The target is a 3'-5' exonuclease from Eubacteriales, possibly one domain of a larger protein. The site combines a cluster of acidic strand residues with the helices and loops around it, and the binder was a nanobody.

Target sequence: MLESLFQTYDSVIVLDTETTGVNCKSDEIIELGFLRLDRAGERTEEDYLIRLSPGRRLPPVITQLTGIREDELFQNGVEKDVAAEAFVRSLAGEKPLVCAYNAQFDLCFLFYFLHRLGCDGVLQKAQFLDIMAIYKDRRDYPHKLCNAVESYGVDGVNSHRAVDDVNAALEVLLAMERERGDIERYINLFGYNPKYGPPKPQIGSVRYEPQPYQRQKLLYE

Starting nanobody: QVQLVESGGGLVQAGGSLRLSCAASGFIFSIVNVHWYRQAPGKEREWVAAIEAKGGDTHYADSVKGRFTISRDNAKNTVYLQMNSLKPEDTAVYYCNVDYVYNATLSLQYWGQGTQVTVSS

A model of the two together, with the target as the first chain:
Amino acid sequence: MLESLFQTYDSVIVLDTETTGVNCKSDEIIELGFLRLDRAGERTEEDYLIRLSPGRRLPPVITQLTGIREDELFQNGVEKDVAAEAFVRSLAGEKPLVCAYNAQFDLCFLFYFLHRLGCDGVLQKAQFLDIMAIYKDRRDYPHKLCNAVESYGVDGVNSHRAVDDVNAALEVLLAMERERGDIERYINLFGYNPKYGPPKPQIGSVRYEPQPYQRQKLLYE
Amino acid sequence: QVQLVESGGGLVQAGGSLRLSCAASGFIFSIVNVHWYRQAPGKEREWVAAIEAKGGDTHYADSVKGRFTISRDNAKNTVYLQMNSLKPEDTAVYYCNVDYVYNATLSLQYWGQGTQVTVSS
């Protein structure tokens, strides 16, 4: 399982976030799910609903899209520092690899979430993999996680729960590794739609390359 | 409340045309991609077409490419599917669905009632 990655990395973390909107600087994370695999084959999973900042409301459209209710965040959500501390512990070791499906989105939210708590520095030792960038090189539109799950016929229900999406994303990554042994070539390499240009803000350790829908070469070529 | 209402289905002879509409309410329409799916009796739901929020890029399944055209009117919160040169194999219930532009893992659980398209030979 991911043997080529564990030649270099001590751990593989797959994460997913649910948020109050699209602006990573001003919107908030309301659910953080992640799993950690280590080189010894140990696997842990965590999923936190996260309370809103005082005075914030959950836009009703977010409940419709995610199934997460505002009252549920109040009653069952943890404080931001509890979720942050758990995530920081998951990065233990020398060389964590942090993966997500459409990783630019989740990583920007995660960066500002940690930054507001003064612990974004933990990300400096991580390298990053966008699972969706691999999938975009392998299959035609659409490229949502549910499409990738269906395309590879893997176990994984895209159920709007962050940790379930994390497990589905891992299953897709495993299927893509079996299909073609080049997934490590996408580490710190994200695609963007050239019509809109590269994203802002950018992750300093990540190289950004155009990934148009009608590609004739792989993102790393 | 998010609502997606499909309309414009009906019975049509092979080679004919129909225009489907998907009227959306209860969310910010300009930040969602809109998809059409269809489901024939006894078959799994299949993806048909999509139109992106930004730039209006369109995508089609191979089975409909060249025959179907998707368009959107953000002022009316409505997406259209123009279906030309219809074939009996296009017979299905057609559903619209949205996804949130910046969340690749999110999918809506709500599928409206759909609109029936029946193509007779």

All structures and binding outcomes here were computed rather than measured. Residues are numbered sequentially along each chain, not by an antibody scheme.

In the starting model, CDR3 reached target Asp16 and Glu18 while resting against target Val22, Leu65 and Phe105. Binder His35, Trp47, Ala50 and His59 gathered around target Tyr141, and CDR2 met target Lys195, Tyr196 and Tyr213.

## Position 109

Gln109→Ser, in CDR3, left predicted binding about the same. Neither side chain held a steady contact with the target, and a new backbone hydrogen bond from binder Val2 to target Gln64 brought no clear benefit. The starting design was retained.

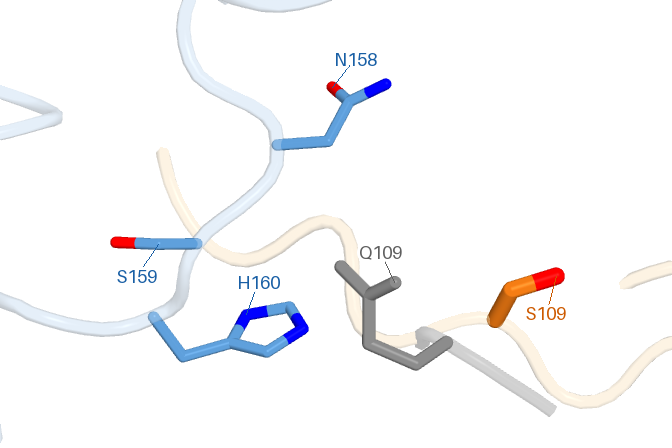
Gln109→Ser, with the old side chain gray, the new one orange, and target Asn158, Ser159 and His160 blue. Here and below, any dashes link polar atoms that lie close in one sampled model; the text counts only contacts that most of the models share.

## Positions 34 and 109

Val34→Ala/Gln109→Asp was far less likely to bind, by the model, and was dropped. Neither original residue had a steady target contact, and the variant could not be placed reliably, so contacts do not explain the result. Trimming Val34 in CDR1 may have loosened the nanobody's core, or the added negative charge may have been unwelcome.

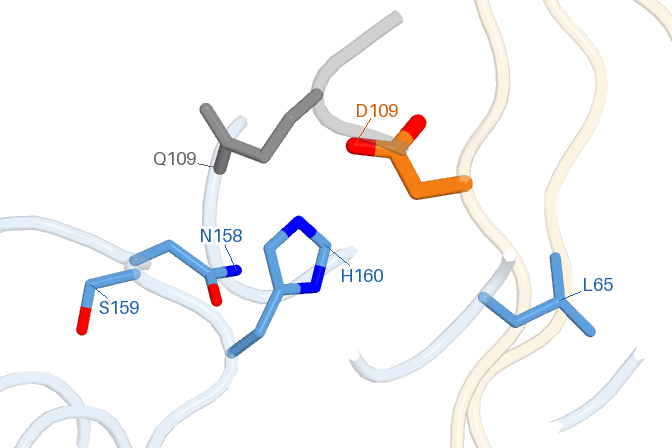
Gln109→Asp laid onto the earlier pose, with target Leu65, Asn158 and His160.

## Positions 102 and 104

The CDR3 pair Tyr102→Leu/Ala104→Pro underperformed in silico and was not kept. Tyrosine had covered target Val22 and Phe105, whereas leucine reached only Val22. Proline preserved alanine's contacts and added target Met132, but neighbouring binder Asn103 lost its hydrogen bond to target Glu18. Either the missing ring or a stiffened loop could have been responsible.

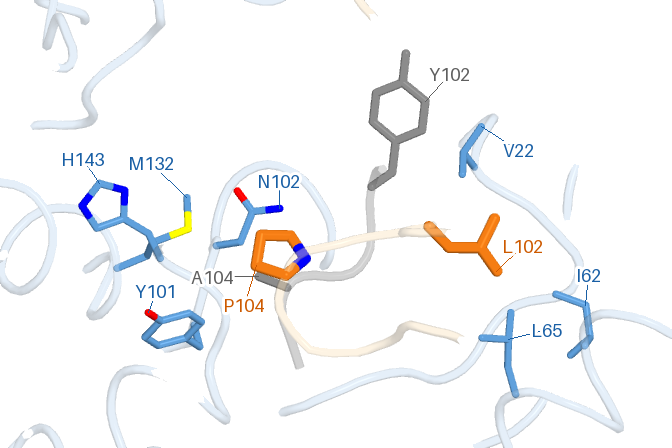
Tyr102→Leu/Ala104→Pro among target Val22, Tyr101, Asn102 and Met132.

## Position 52

Glu52→Pro, in CDR2, was predicted to destabilize the complex severely and was discarded. Glutamate had lain against target Tyr213 and hydrogen-bonded to it, while the variant had no dependable binding geometry. Proline's side chain cannot make that bond, and its ring may also have distorted the loop.

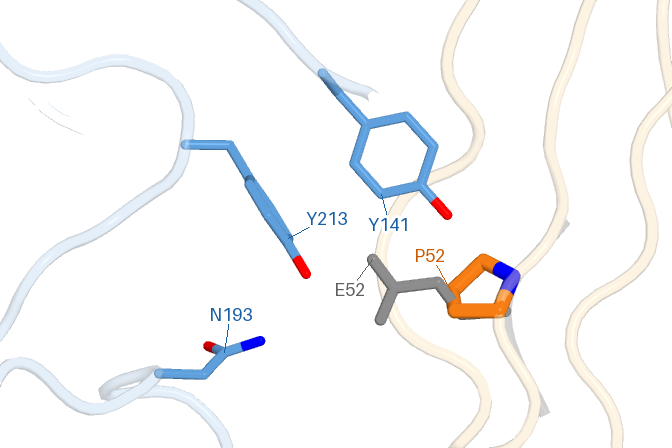
Glu52→Pro laid onto the earlier pose, with target Tyr141, Asn193 and Tyr213.

## Position 50

With Ala50→Ser, the nanobody was predicted to bind more weakly, so alanine stayed. Both versions of this CDR2 residue touched target Tyr141, leaving no lost contact to blame. Serine's hydroxyl may have given up water beside the ring without finding a new partner.

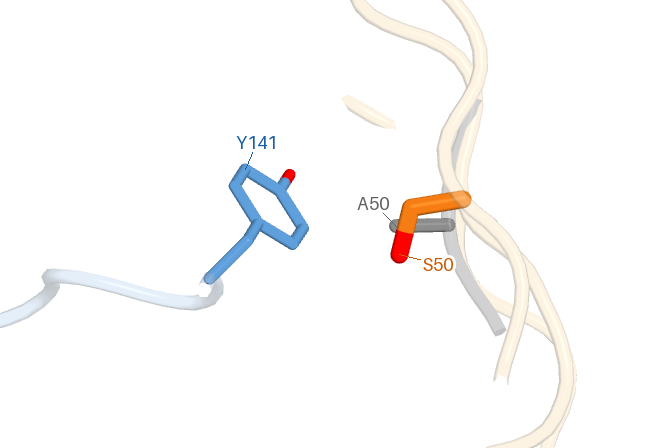
Ala50→Ser beside target Tyr141.

## Position 102

Tyr102→His performed about as well as the starting design in silico and was not adopted. Histidine maintained the contacts with both target Val22 and Phe105, suggesting that a flat ring mattered more here than tyrosine's hydroxyl.

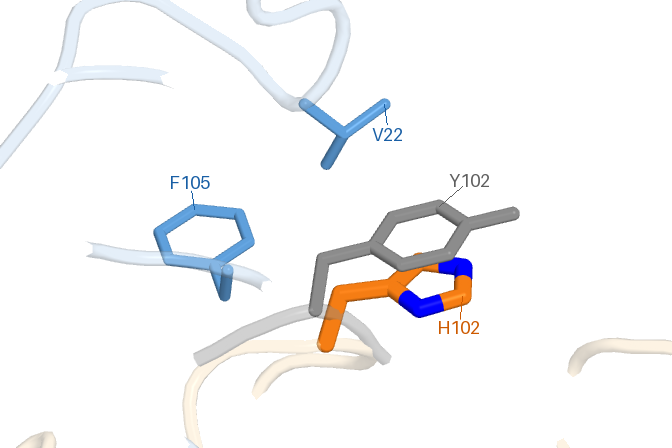
Tyr102→His with target Val22 and Phe105.

## Position 108

By the score, Leu108→Phe was a tie, and leucine remained. Either side chain at this CDR3 position leaned on target Leu65, and the larger one found no additional partner.

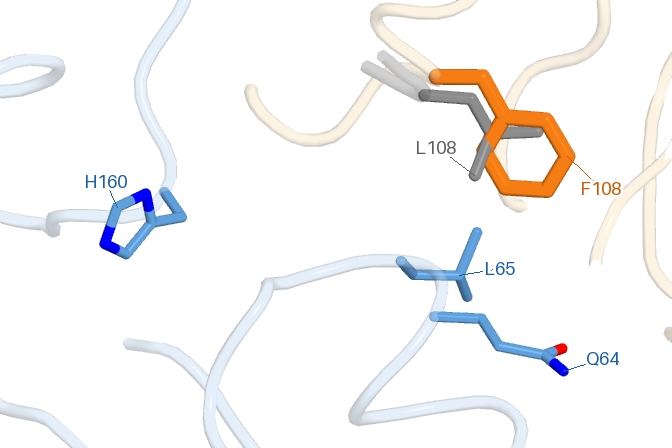
Leu108→Phe near target Gln64, Leu65 and His160.

## Positions 50 and 52

Ala50→Tyr/Glu52→Tyr was far inferior by the score and was rejected. Alanine had fitted against target Tyr141 and glutamate had bonded to target Tyr213, but no trustworthy pose emerged for the variant. Two bulky rings may have overcrowded this face of CDR2, though their effects cannot be separated.

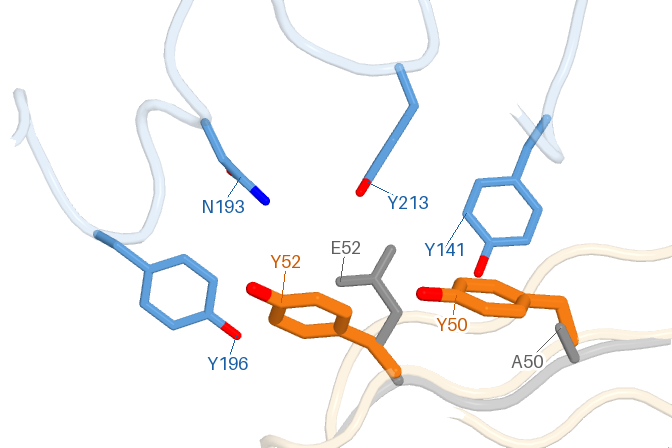
Ala50→Tyr/Glu52→Tyr laid onto the earlier pose, with target Tyr141, Tyr196 and Tyr213.

## Positions 57 and 99

Asp57→Glu/Asp99→Trp made binding much less likely, by the model, so the starting design stood. The aspartates had formed salt bridges, Asp57 in CDR2 with target Lys195 and Asp99 in CDR3 with target Lys144. The variant's placement was uncertain, but lengthening one acid and removing the other plausibly disturbed both pairings.

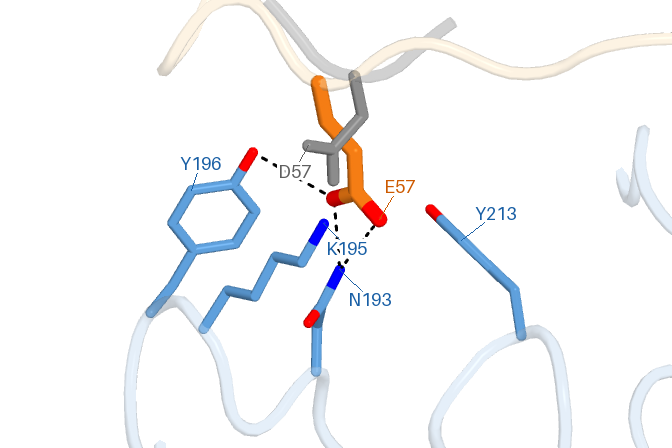
Asp57→Glu with target Asn193, Lys195, Tyr196 and Tyr213.

## Positions 103 and 107

Asn103→Lys/Ser107→Arg was predicted to bind more tightly and became the best design so far. In CDR3, Asn103 had hydrogen-bonded to target Glu18 and Lys144, while Ser107 only grazed the surface. Lysine now formed salt bridges with target Asp16 and Asp106 and bonded to the backbone of target Thr17. Arginine paired with target Glu31 and bonded to the backbones of target Thr66 and His160.

Long, positive side chains probably suited this acidic pocket well enough to outweigh some packing lost at binder Thr105 and Leu106. Neither swap was tested alone.

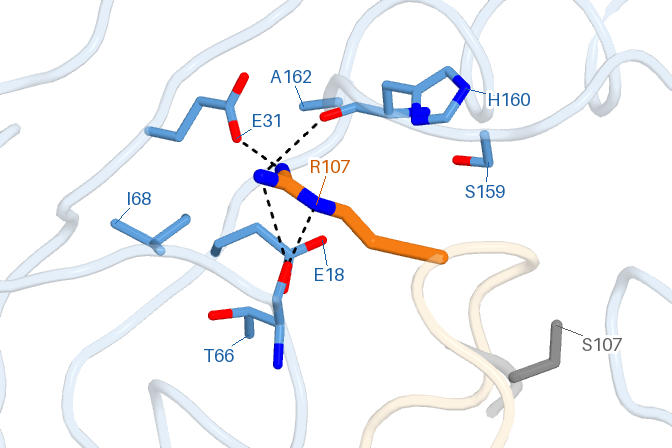
Ser107→Arg with target Glu18, Glu31, Thr66 and His160, the old binder laid onto the new pose.

## Positions 101 and 106

Val101→Gly/Leu106→Ile outperformed the best design so far in silico, and both CDR3 swaps were carried forward. Their own contacts do not explain why. Valine had no steady partner, and glycine merely brushed target Lys144. Leucine had contacted target Leu145, Cys146 and Asp165, whereas isoleucine only skimmed target Leu65.

Elsewhere, binder Arg107 settled against target Glu18, and binder Leu108 gained a backbone hydrogen bond with target Leu65. The pair may therefore have let the loop seat differently.

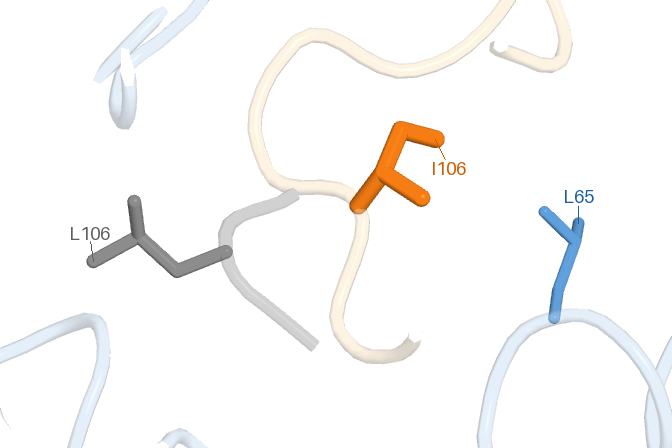
Leu106→Ile with target Leu65, the old binder laid onto the new pose.

## Position 102 again

Tyr102→Trp was predicted to stabilize the complex and was kept. Tryptophan met the same target residues as tyrosine had in the preceding design: Val22, Leu65 and Phe105. Its broader ring probably covered this hydrophobic patch more fully. Nearby, binder Thr105 traded packing against target Tyr101 for target Asp16, and binder Lys103 lost contact with target Phe105.

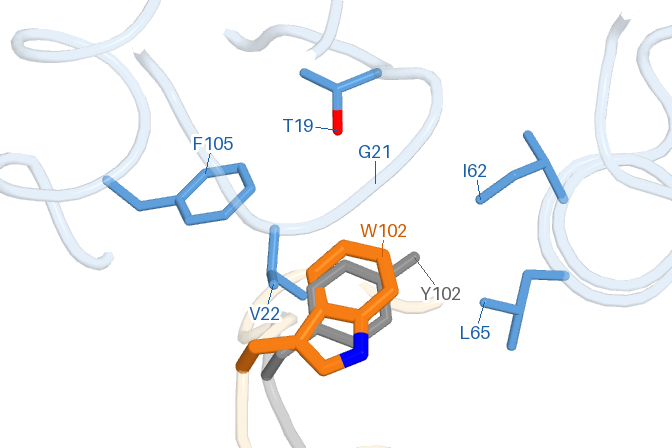
Tyr102→Trp among target Val22, Ile62, Leu65 and Phe105.

## Positions 57 and 100

Asp57→Glu/Tyr100→His underperformed badly in silico and was set aside. Position 57 exchanged its salt bridge with target Lys195 for a hydrogen bond to target Asn193. In CDR3, histidine still touched target Leu65 but lost tyrosine's contact with target Val61 and the backbone hydrogen bond to target Lys144. Binder Val2 and His35 also came away from target Gln64 and Tyr141, respectively, suggesting a wider loosening.

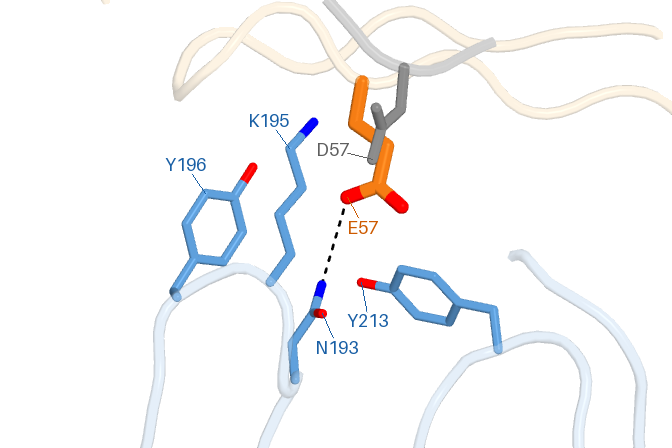
Asp57→Glu near target Asn193, Lys195 and Tyr196.

## Positions 33 and 100

Asn33→Asp/Tyr100→His was about as likely to bind as the best design so far, by the model, and was not carried forward. In CDR1, aspartate made a salt bridge to target Lys144 where asparagine had no steady contact, although binder Asp99 stopped packing against that lysine. Histidine again lost target Val61 but kept the backbone bond, and binder Ile28 picked up the Val61 contact.

Gains and losses may have cancelled. Histidine's tolerance here casts suspicion on Asp57→Glu in the previous variant, without proving it responsible.

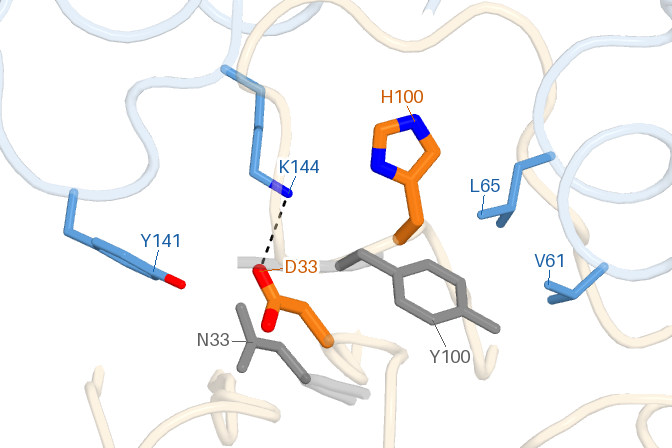
Asn33→Asp/Tyr100→His with target Val61, Leu65, Tyr141 and Lys144.

## Positions 57 and 99 again

For Asp57→Glu/Asp99→Arg, predicted binding was far weaker, and both aspartates stayed. They had paired with target Lys195 and Lys144, whereas the variant could not be positioned with confidence. Arginine would put a positive charge beside target Lys144, a plausible source of repulsion. However, every variant containing Asp57→Glu fared very poorly, so arginine cannot take sole blame.

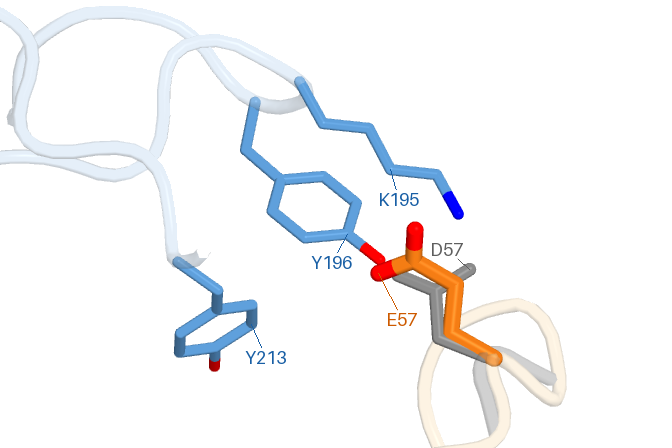
Asp57→Glu laid onto the earlier pose, with target Lys195, Tyr196 and Tyr213.

## Position 106

Ile106→Gly was inferior by the score and was not retained. In the best design so far, isoleucine rested against target Lys144, while glycine instead made a backbone hydrogen bond to target Asp165. Neighbouring binder Arg107 lost its salt bridge with target Glu18 and its packing against that residue and target His160. A more flexible backbone may have held the arginine less securely.

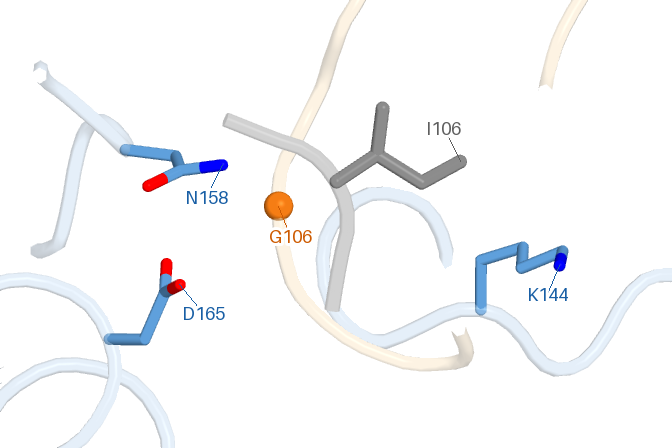
Ile106→Gly with target Lys144, Asn158 and Asp165.

## The resulting design

The overall best design carried Val101→Gly/Tyr102→Trp/Asn103→Lys/Leu106→Ile/Ser107→Arg, all in CDR3. It was far superior to the start by the score, and its interface was predicted with confidence.

Final sequence: QVQLVESGGGLVQAGGSLRLSCAASGFIFSIVNVHWYRQAPGKEREWVAAIEAKGGDTHYADSVKGRFTISRDNAKNTVYLQMNSLKPEDTAVYYCNVDYGWKATIRLQYWGQGTQVTVSS

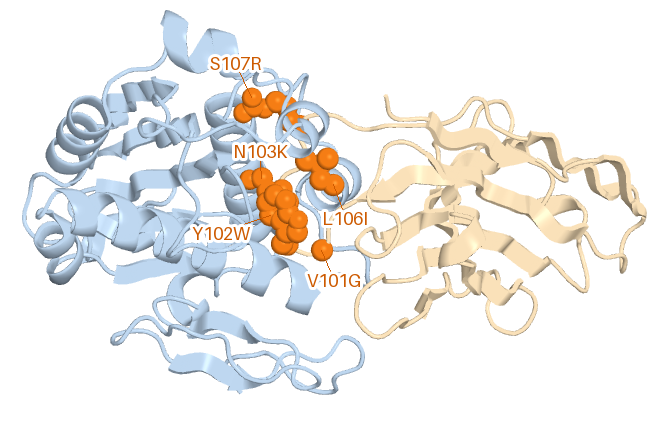
The whole final complex, with the target pale blue, the binder pale orange and side chains that differ from the start as orange spheres.

## What this target wants

The predictions favored a CDR3 that delivered long, positive side chains into the acidic pocket. In the final model, binder Lys103 paired with target Asp16 and Glu18, and binder Arg107 with target Glu18 and Glu31. They also favored a broad aromatic at binder position 102, over target Val22, Leu65 and Phe105. Binder Gly101 and Ile106 helped as a pair, and either leucine or phenylalanine served at 108.

Around that centre, the model preferred keeping binder Asp57 and Asp99 opposite target Lys195 and Lys144, small nonpolar Ala50 against target Tyr141, and Glu52 bonded to target Tyr213. In the binder, it disfavored serine at 50, proline at 52 and glycine at 106. The combinations to avoid were tyrosines at 50 and 52, Leu102 with Pro104, Ala34 with Asp109, and Glu57 with Trp99, Arg99 or His100.